Side-chain substitutions in a minibinder against a MarR family regulator

The starting design was a helical minibinder of 70 residues, for which no reliable placement on the target was found. The target was a MarR family winged helix-turn-helix transcriptional regulator from Actinoalloteichus. Binding was never measured, and all structures and outcomes below are computational predictions.

Target sequence: MPLDVAVGARAVSAEPWVMWETLIAAVQRWTVQPADALRNCHGISVYDYRLLRLLARAPQPMRKAIANTALDLPPRSLDHSVVRLADRGYLTVTGRGSGKRLALTDLGIEFLEAVVETLRSATADSLAGTSLAPGDRAVLISLLNRLRR

Starting binder: SQYREPYQVIVDKAAELEREARRSSDGSGRSRRKAEAFRSLRRLGESLLREDASEEDFERFLDLYEELTD

Backbone model:
């Protein structure tokens, strides 16, 4: 066991490098289960999910350039998600080139609801063995949003 | 939702791009003009958000963003 968590947390420096390394290890550990659930249950990637969720919570139709900026995906990953999800009938694309706009279909909305249920279960299972309380989760979310700016 | 208003997302990105351009500036006119363009875009977006501007004004703001990042 590492030194008492409370004592260790007080002794742990706020060094940017330590924070960065800790975040990387945590993300690597906890990303696998939800990503596997998305693939196995729904045939989609985390990137596909993120696009669907973005469209569901923002005014539509959305400019593709805005989606690209908001999702901050690896190059060409947005294009692949758009093609894949449109082919399955979950979103529509209007316009062309840089003027493309994206919108969820009714089928896409229903699909996303099922995906969210899968993710609720998978993320809860992923956290079951940890000591994070609900209040800790809210604080962590707030801090991560500040880091993303 | 964890996502911010789409327009604020673009403003924040412009601020990031301005900082990157200034960090990498070698004093050339091209590098300086790039940094100034992103600063102007950021300030425009902030003004539009503060003034609760029309959707048409925001569409023009987005057109400019696409031009600068294309």
């Amino acid at each position: 066991m590492p030194l008492d968590v409370a004592v260790g947390a007080r002794a742990v420096s706020a060094e940017p490098w330590v924070m960065w390394e800790t975040l990387i290890a945590a993300v690597q550990r906890w990303t696998v289960q939800p990503a596997d659930a998305l693939r196995n249950c729904h045939g989609i990637s985390v990137y596909d999910y993120r696009l669907l969720r973005l469209l569901a919570r923002a005014p539509q139709p959305m400019r593709k350039a805005i989606a690209n900026t908001a999702l901050d995906l690896p190059p060409r990953s947005l294009d692949h998600s758009v093609v894949r999800l449109a082919d399955r009938g979950y979103l529509t694309v209007t316009g062309r080139g840089s003027g493309k706009r994206l919108a969820l279909t009714d089928l896409g909305i229903e699909f996303l609801e099922a995906v969210v249920e899968t993710l609720r279960s998978a993320t809860a299972d992923s956290l079951a063995g940890t000591s994070l309380a609900p209040g800790d989760r809210a604080v962590l979310i707030s801090l991560l949003n500040r880091l993303r700016r | 939702s964890q996502y911010r208003e789409p327009y604020q997302v673009i403003v924040d990105k412009a601020a990031e791009l301005e900082r990157e351009a200034r960090r990498s500036s070698d004093g050339s006119g091209r590098s300086r003009r790039k940094a100034e363009a992103f600063r102007s875009l950021r300030r425009l977006g902030e003004s539009l958000l503060r003034e609760d501007a029309s959707e048409e004004d925001f569409e023009r703001f987005l057109d400019l963003y696409e031009e600068l990042t294309d």

Each candidate was made from the incumbent, the best design up to that point, and compared with it. Substitutions always refer to the binder.

(1) Y3R/E59K left the binder a weaker one in the prediction. The substitutions added positive charge to the N-terminal loop and helix 3, but neither design settled into a reliable pose, so contacts could not explain the loss.

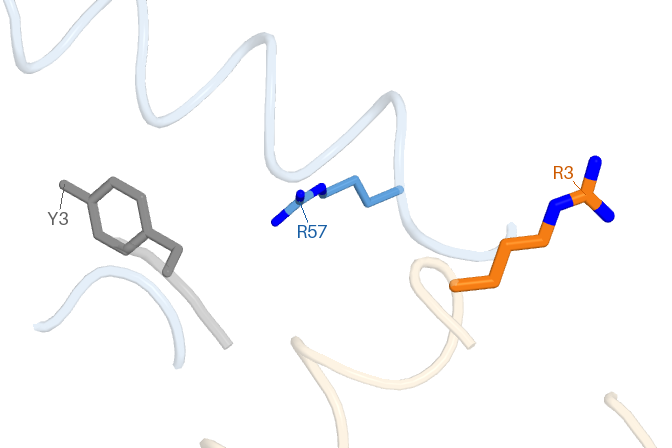
Y3R near target Arg57, with the old binder laid onto the new pose, the old side chain gray, the new one orange and target residues blue. These views use one predicted model apiece and draw its polar contacts as dashes; the description keeps to bonds found in a majority of the models.

(2) With E66L, the binder was expected to bind about as tightly as before. Exchanging an acid for a hydrophobic side chain in helix 3 left its placement uncertain, and the starting design remained the incumbent.

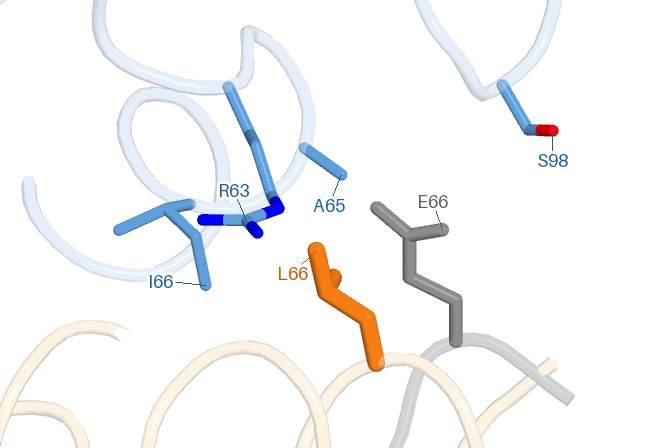
E66L with target Arg63, Ala65, Ile66 and Ser98.

(3) P6F/E16Q was predicted to strengthen binding greatly and became the incumbent. A well-defined pose emerged, with Phe6 of helix 1 lying against target Leu54, Ala58, Pro59, Met62 and Ile66. Gln16, further along that helix, made no persistent contact. A phenyl ring suits such a nonpolar patch, and removing proline may also have steadied the helix, although the two substitutions were not tested separately.

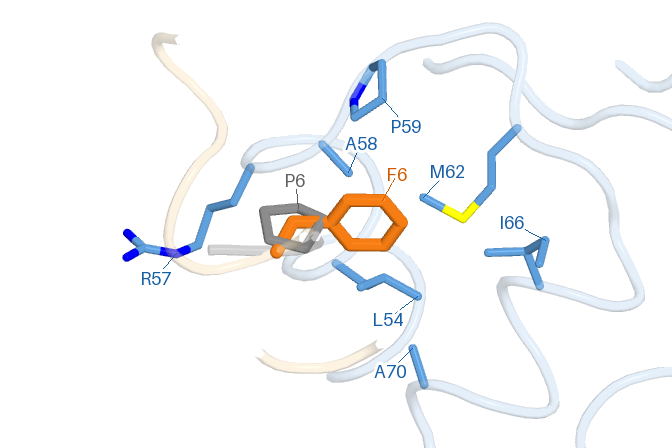
P6F with target Leu54, Ala58, Pro59, Met62 and Ile66, the old binder laid onto the new pose.

(4) Q2P/E36D was essentially binding-neutral in the model and was not retained. Position 2, in the N-terminal loop, and position 36, in helix 2, had no lasting contact with the target before or after, which probably explained their tolerance.

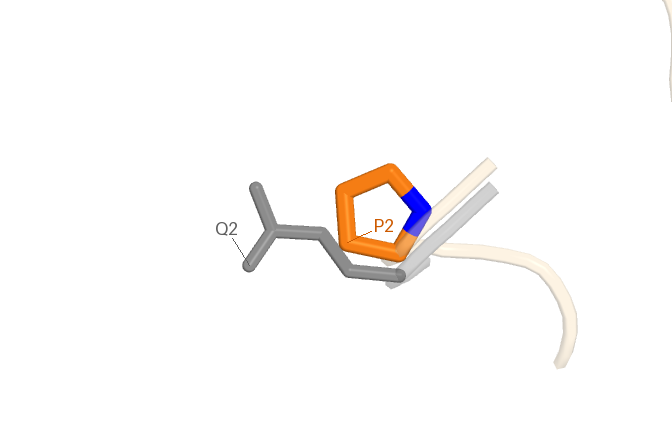
Q2P, with no target residue close enough to be drawn.

(5) Carrying A15G/F58Y, the binder was about unchanged in predicted binding, and the incumbent stood. Neither position, in helices 1 and 3 respectively, engaged the target. Elsewhere, binder Gln16 gained a hydrogen bond to the backbone of target Arg148, while binder Lys13 stopped resting on target Thr69.

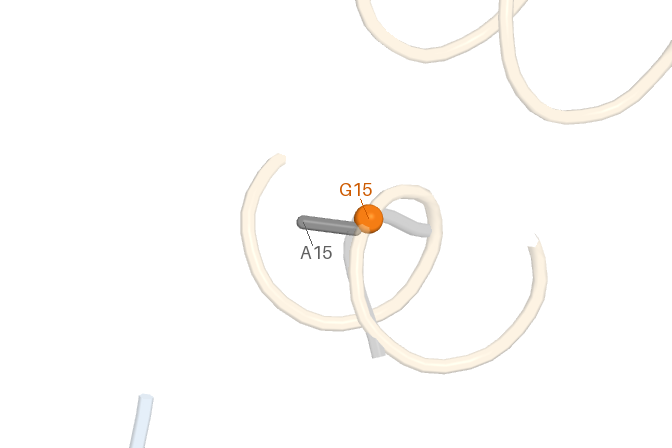
A15G, with no target residue near enough to show.

(6) In terms of binding, F6Y/E46R presumably made the binder inferior to the incumbent. Tyr6 touched the same target residues as Phe6, and position 46 in helix 2 stayed out of the interface, so contacts did not account for the decline. A hydroxyl may be costly to bury in a nonpolar patch, but the charge reversal could also have contributed.

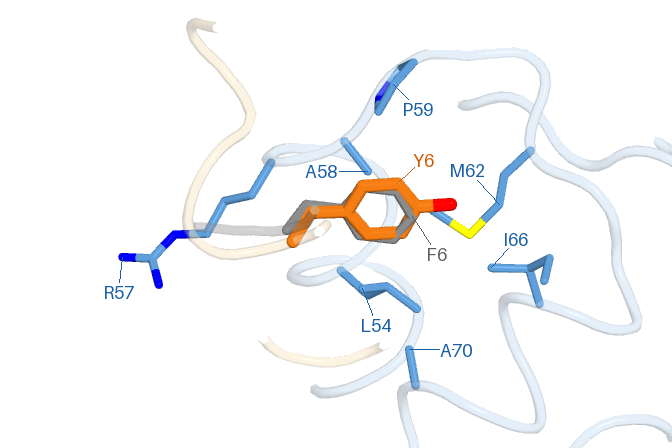
F6Y with target Leu54, Ala58, Pro59, Met62 and Ile66.

(7) L62A left the binder much weaker in the prediction. Leu62, in helix 3, had only grazed target Arg63 and Ile66. Alanine lost even this, while binder Asp12 came against target Arg149. The penalty was large for such slight contact, suggesting that leucine also supported the binder's own helical packing.

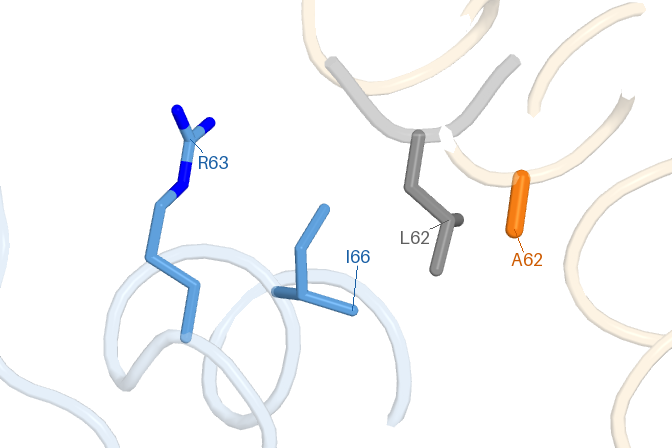
L62A with target Arg63 and Ile66.

(8) With F6W/E55K, the binder was expected to bind far less tightly. Trp6 kept most of the phenylalanine's contacts but lost target Leu54, and binder Val9 parted from target Ala70. New contacts did not compensate: Lys55 in helix 3 reached target Pro59 and hydrogen-bonded to the backbone of target Gln60, while binder Ile10 and Leu62 settled against target Ile66 and Arg63, respectively. The larger ring may have shifted the binder, though its effect was not isolated.

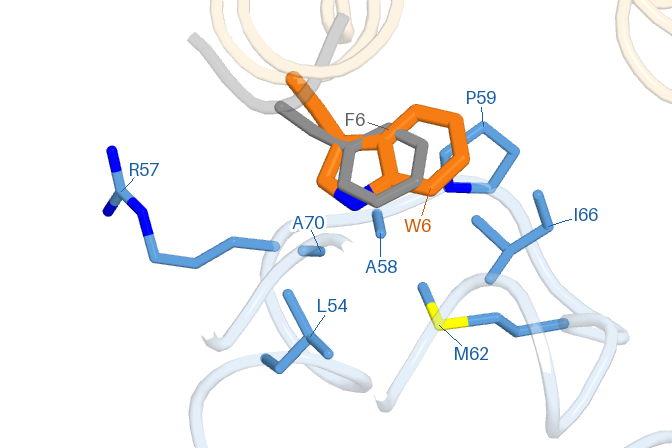
F6W with target Leu54, Ala58, Pro59, Met62, Ile66 and Ala70.

(9) Y7M/K13L was predicted to weaken binding severely, and the pose became uncertain. In helix 1, Tyr7 had rested on target Pro59, while Lys13 had lain against target Thr69 and formed a salt bridge with target Asp72. Aromatic rings pair well with proline, and leucine cannot complement an acid, so either substitution could have been responsible.

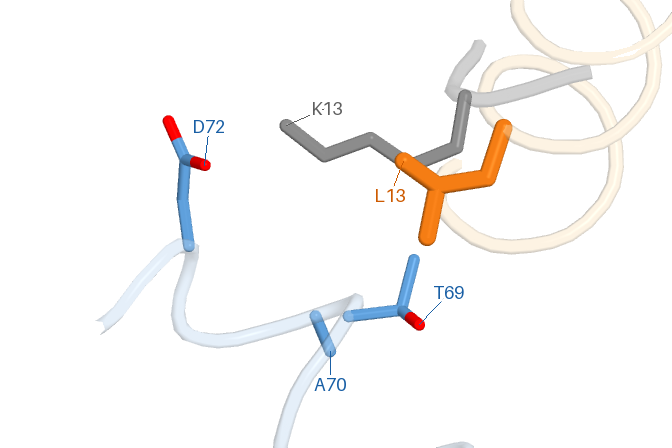
K13L with target Thr69, Ala70 and Asp72.

(10) E59D/E66I was a gain for computed binding and became the incumbent. Both helix 3 glutamates gave up salt bridges, Glu59 with target Arg63 and Arg101, and Glu66 with target Arg63. Asp59 made no lasting contact. The new isoleucine, however, kept Glu66's packing against target Arg63 and Ala65 and also reached the target's Ile66, suggesting that nonpolar contact was worth more here than charge pairing.

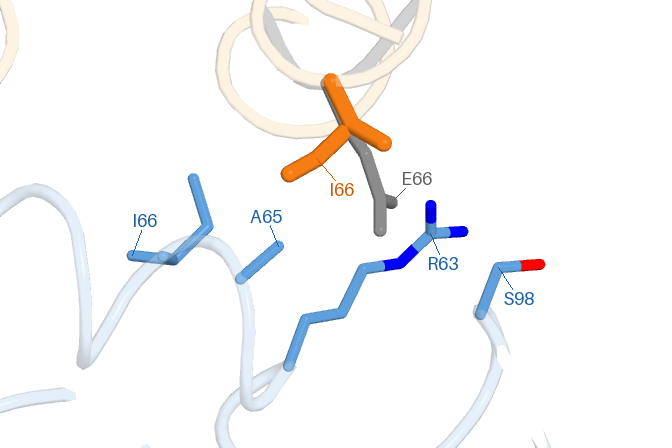
E66I with target Arg63, Ala65, Ile66 and Ser98.

(11) Carrying L62A, the new incumbent was greatly impaired in predicted binding. Alanine still touched target Ile66, as leucine had, so the identity of the partner did not explain the result. Leucine's bulk presumably filled space that a methyl group could not.

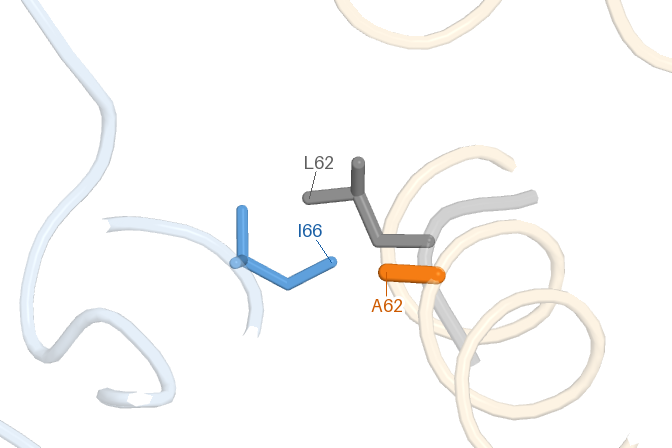
L62A with target Ile66.

(12) In terms of predicted binding, D59E put the binder on a par with the incumbent and was not adopted. The longer acid restored the salt bridges to target Arg63 and Arg101 without evident benefit, perhaps because water competes for such pairs. This reversion pointed to E66I as the source of the gain in candidate 10.

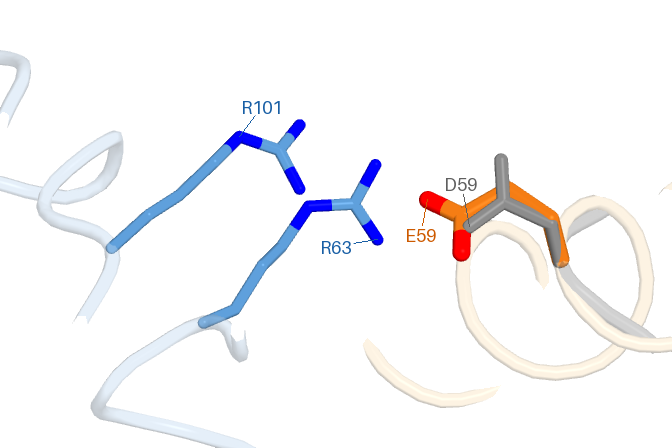
D59E with target Arg63 and Arg101.

(13) S31A left the binder about equally good in the model, and the incumbent was kept. Neither side chain at this helix 2 position engaged the target. Binder Ile10 lost its contact with target Ala70 at no apparent cost.

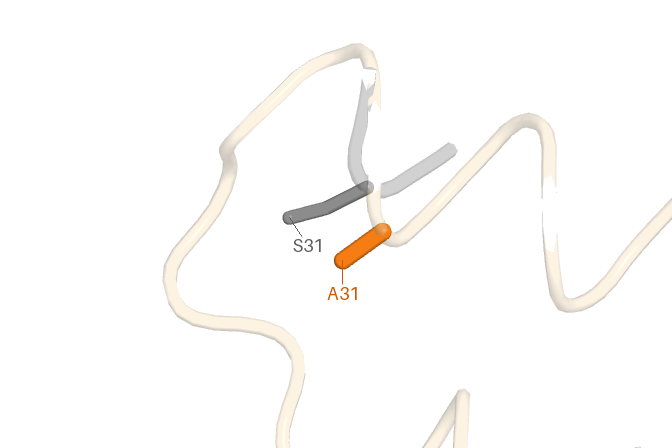
S31A, with no target residue within drawing range.

(14) With D59E/L62A, the binder was expected to bind much less tightly. Glu59 formed no salt bridges this time, and Ala62 only brushed target Ile66, against which leucine had packed. Since D59E alone had been neutral and L62A alone strongly unfavorable, the missing leucine was the likely cause.

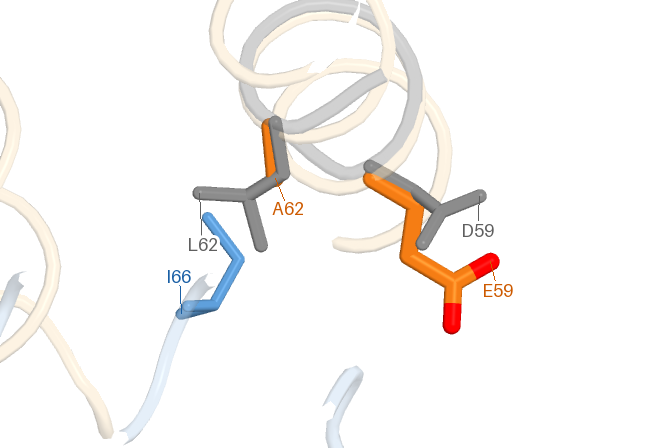
L62A in the D59E/L62A candidate, with target Ile66.

(15) Y65M was predicted to strengthen binding and became the incumbent. Tyr65, in helix 3, had leaned on target Thr69, and methionine kept this contact while also reaching target Ile66. Its flexible, nonpolar chain probably followed that surface more closely than a rigid ring could.

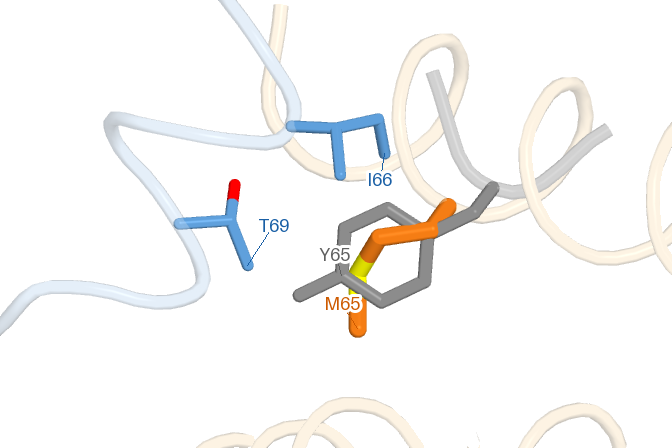
Y65M with target Ile66 and Thr69.

(16) F6V was a large loss for computed binding. Phe6 had spanned the patch from target Leu54 to Ile66, and with valine the binder could no longer be placed reliably. Valine is hydrophobic but short, and was probably unable to cover this surface. This single substitution supported Phe6 as an anchor of the interface.

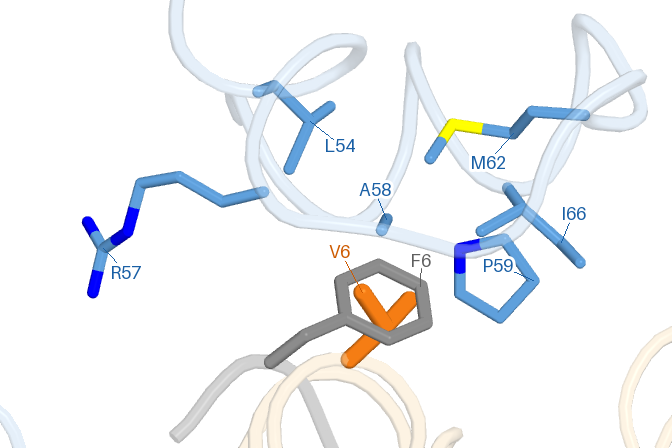
F6V with target Leu54, Ala58, Pro59, Met62 and Ile66.

(17) Carrying I10V, the binder was impaired in predicted binding. Ile10, in helix 1, had met target Ala70, whereas valine only skimmed target Ile66. Binder Val9 also lost target Ala70, and binder Met65 lost target Ile66, although binder Arg19 gained a hydrogen bond to the backbone of target Arg149. Removing one carbon apparently loosened the neighboring packing.

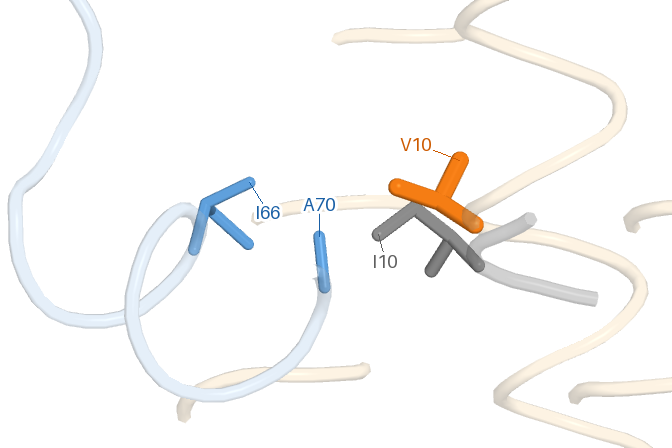
I10V with target Ile66 and Ala70.

The best design overall was candidate 15, carrying P6F/E16Q/E59D/Y65M/E66I. It had a confidently modelled interface and was predicted to bind far better than the starting design.

Final binder: SQYREFYQVIVDKAAQLEREARRSSDGSGRSRRKAEAFRSLRRLGESLLREDASEEDFDRFLDLMIELTD

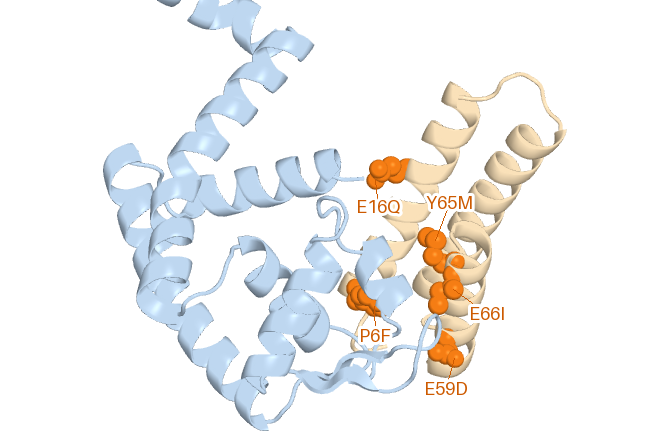
The whole final complex, with the target pale blue, the binder pale orange and side chains that differ from the start as orange spheres.

The predictions favored a binder that covered the target's nonpolar surface with helices 1 and 3. Phenylalanine at binder position 6 best suited the patch of target Leu54, Ala58, Pro59, Met62 and Ile66, flanked by binder Tyr3 and Tyr7 at target Pro59. Binder Val9 and Ile10 covered target Ala70. From helix 3, leucine at 62, methionine at 65 and isoleucine at 66 converged on the target's Ile66. Binder Lys13 and Asp63 supplied complementary charges for target Asp72 and Arg63, though neither was tested alone, while the salt bridges available from position 59 appeared dispensable.

The predictions chiefly disfavored shortening the hydrophobic side chains at binder positions 6, 10 and 62. Tyrosine or tryptophan at position 6 also fared poorly, though only in paired substitutions, as did replacing Tyr7 and Lys13 together. What this target appeared to want was nonpolar side chains of the right size and shape, closely fitted around its Pro59 and Ile66.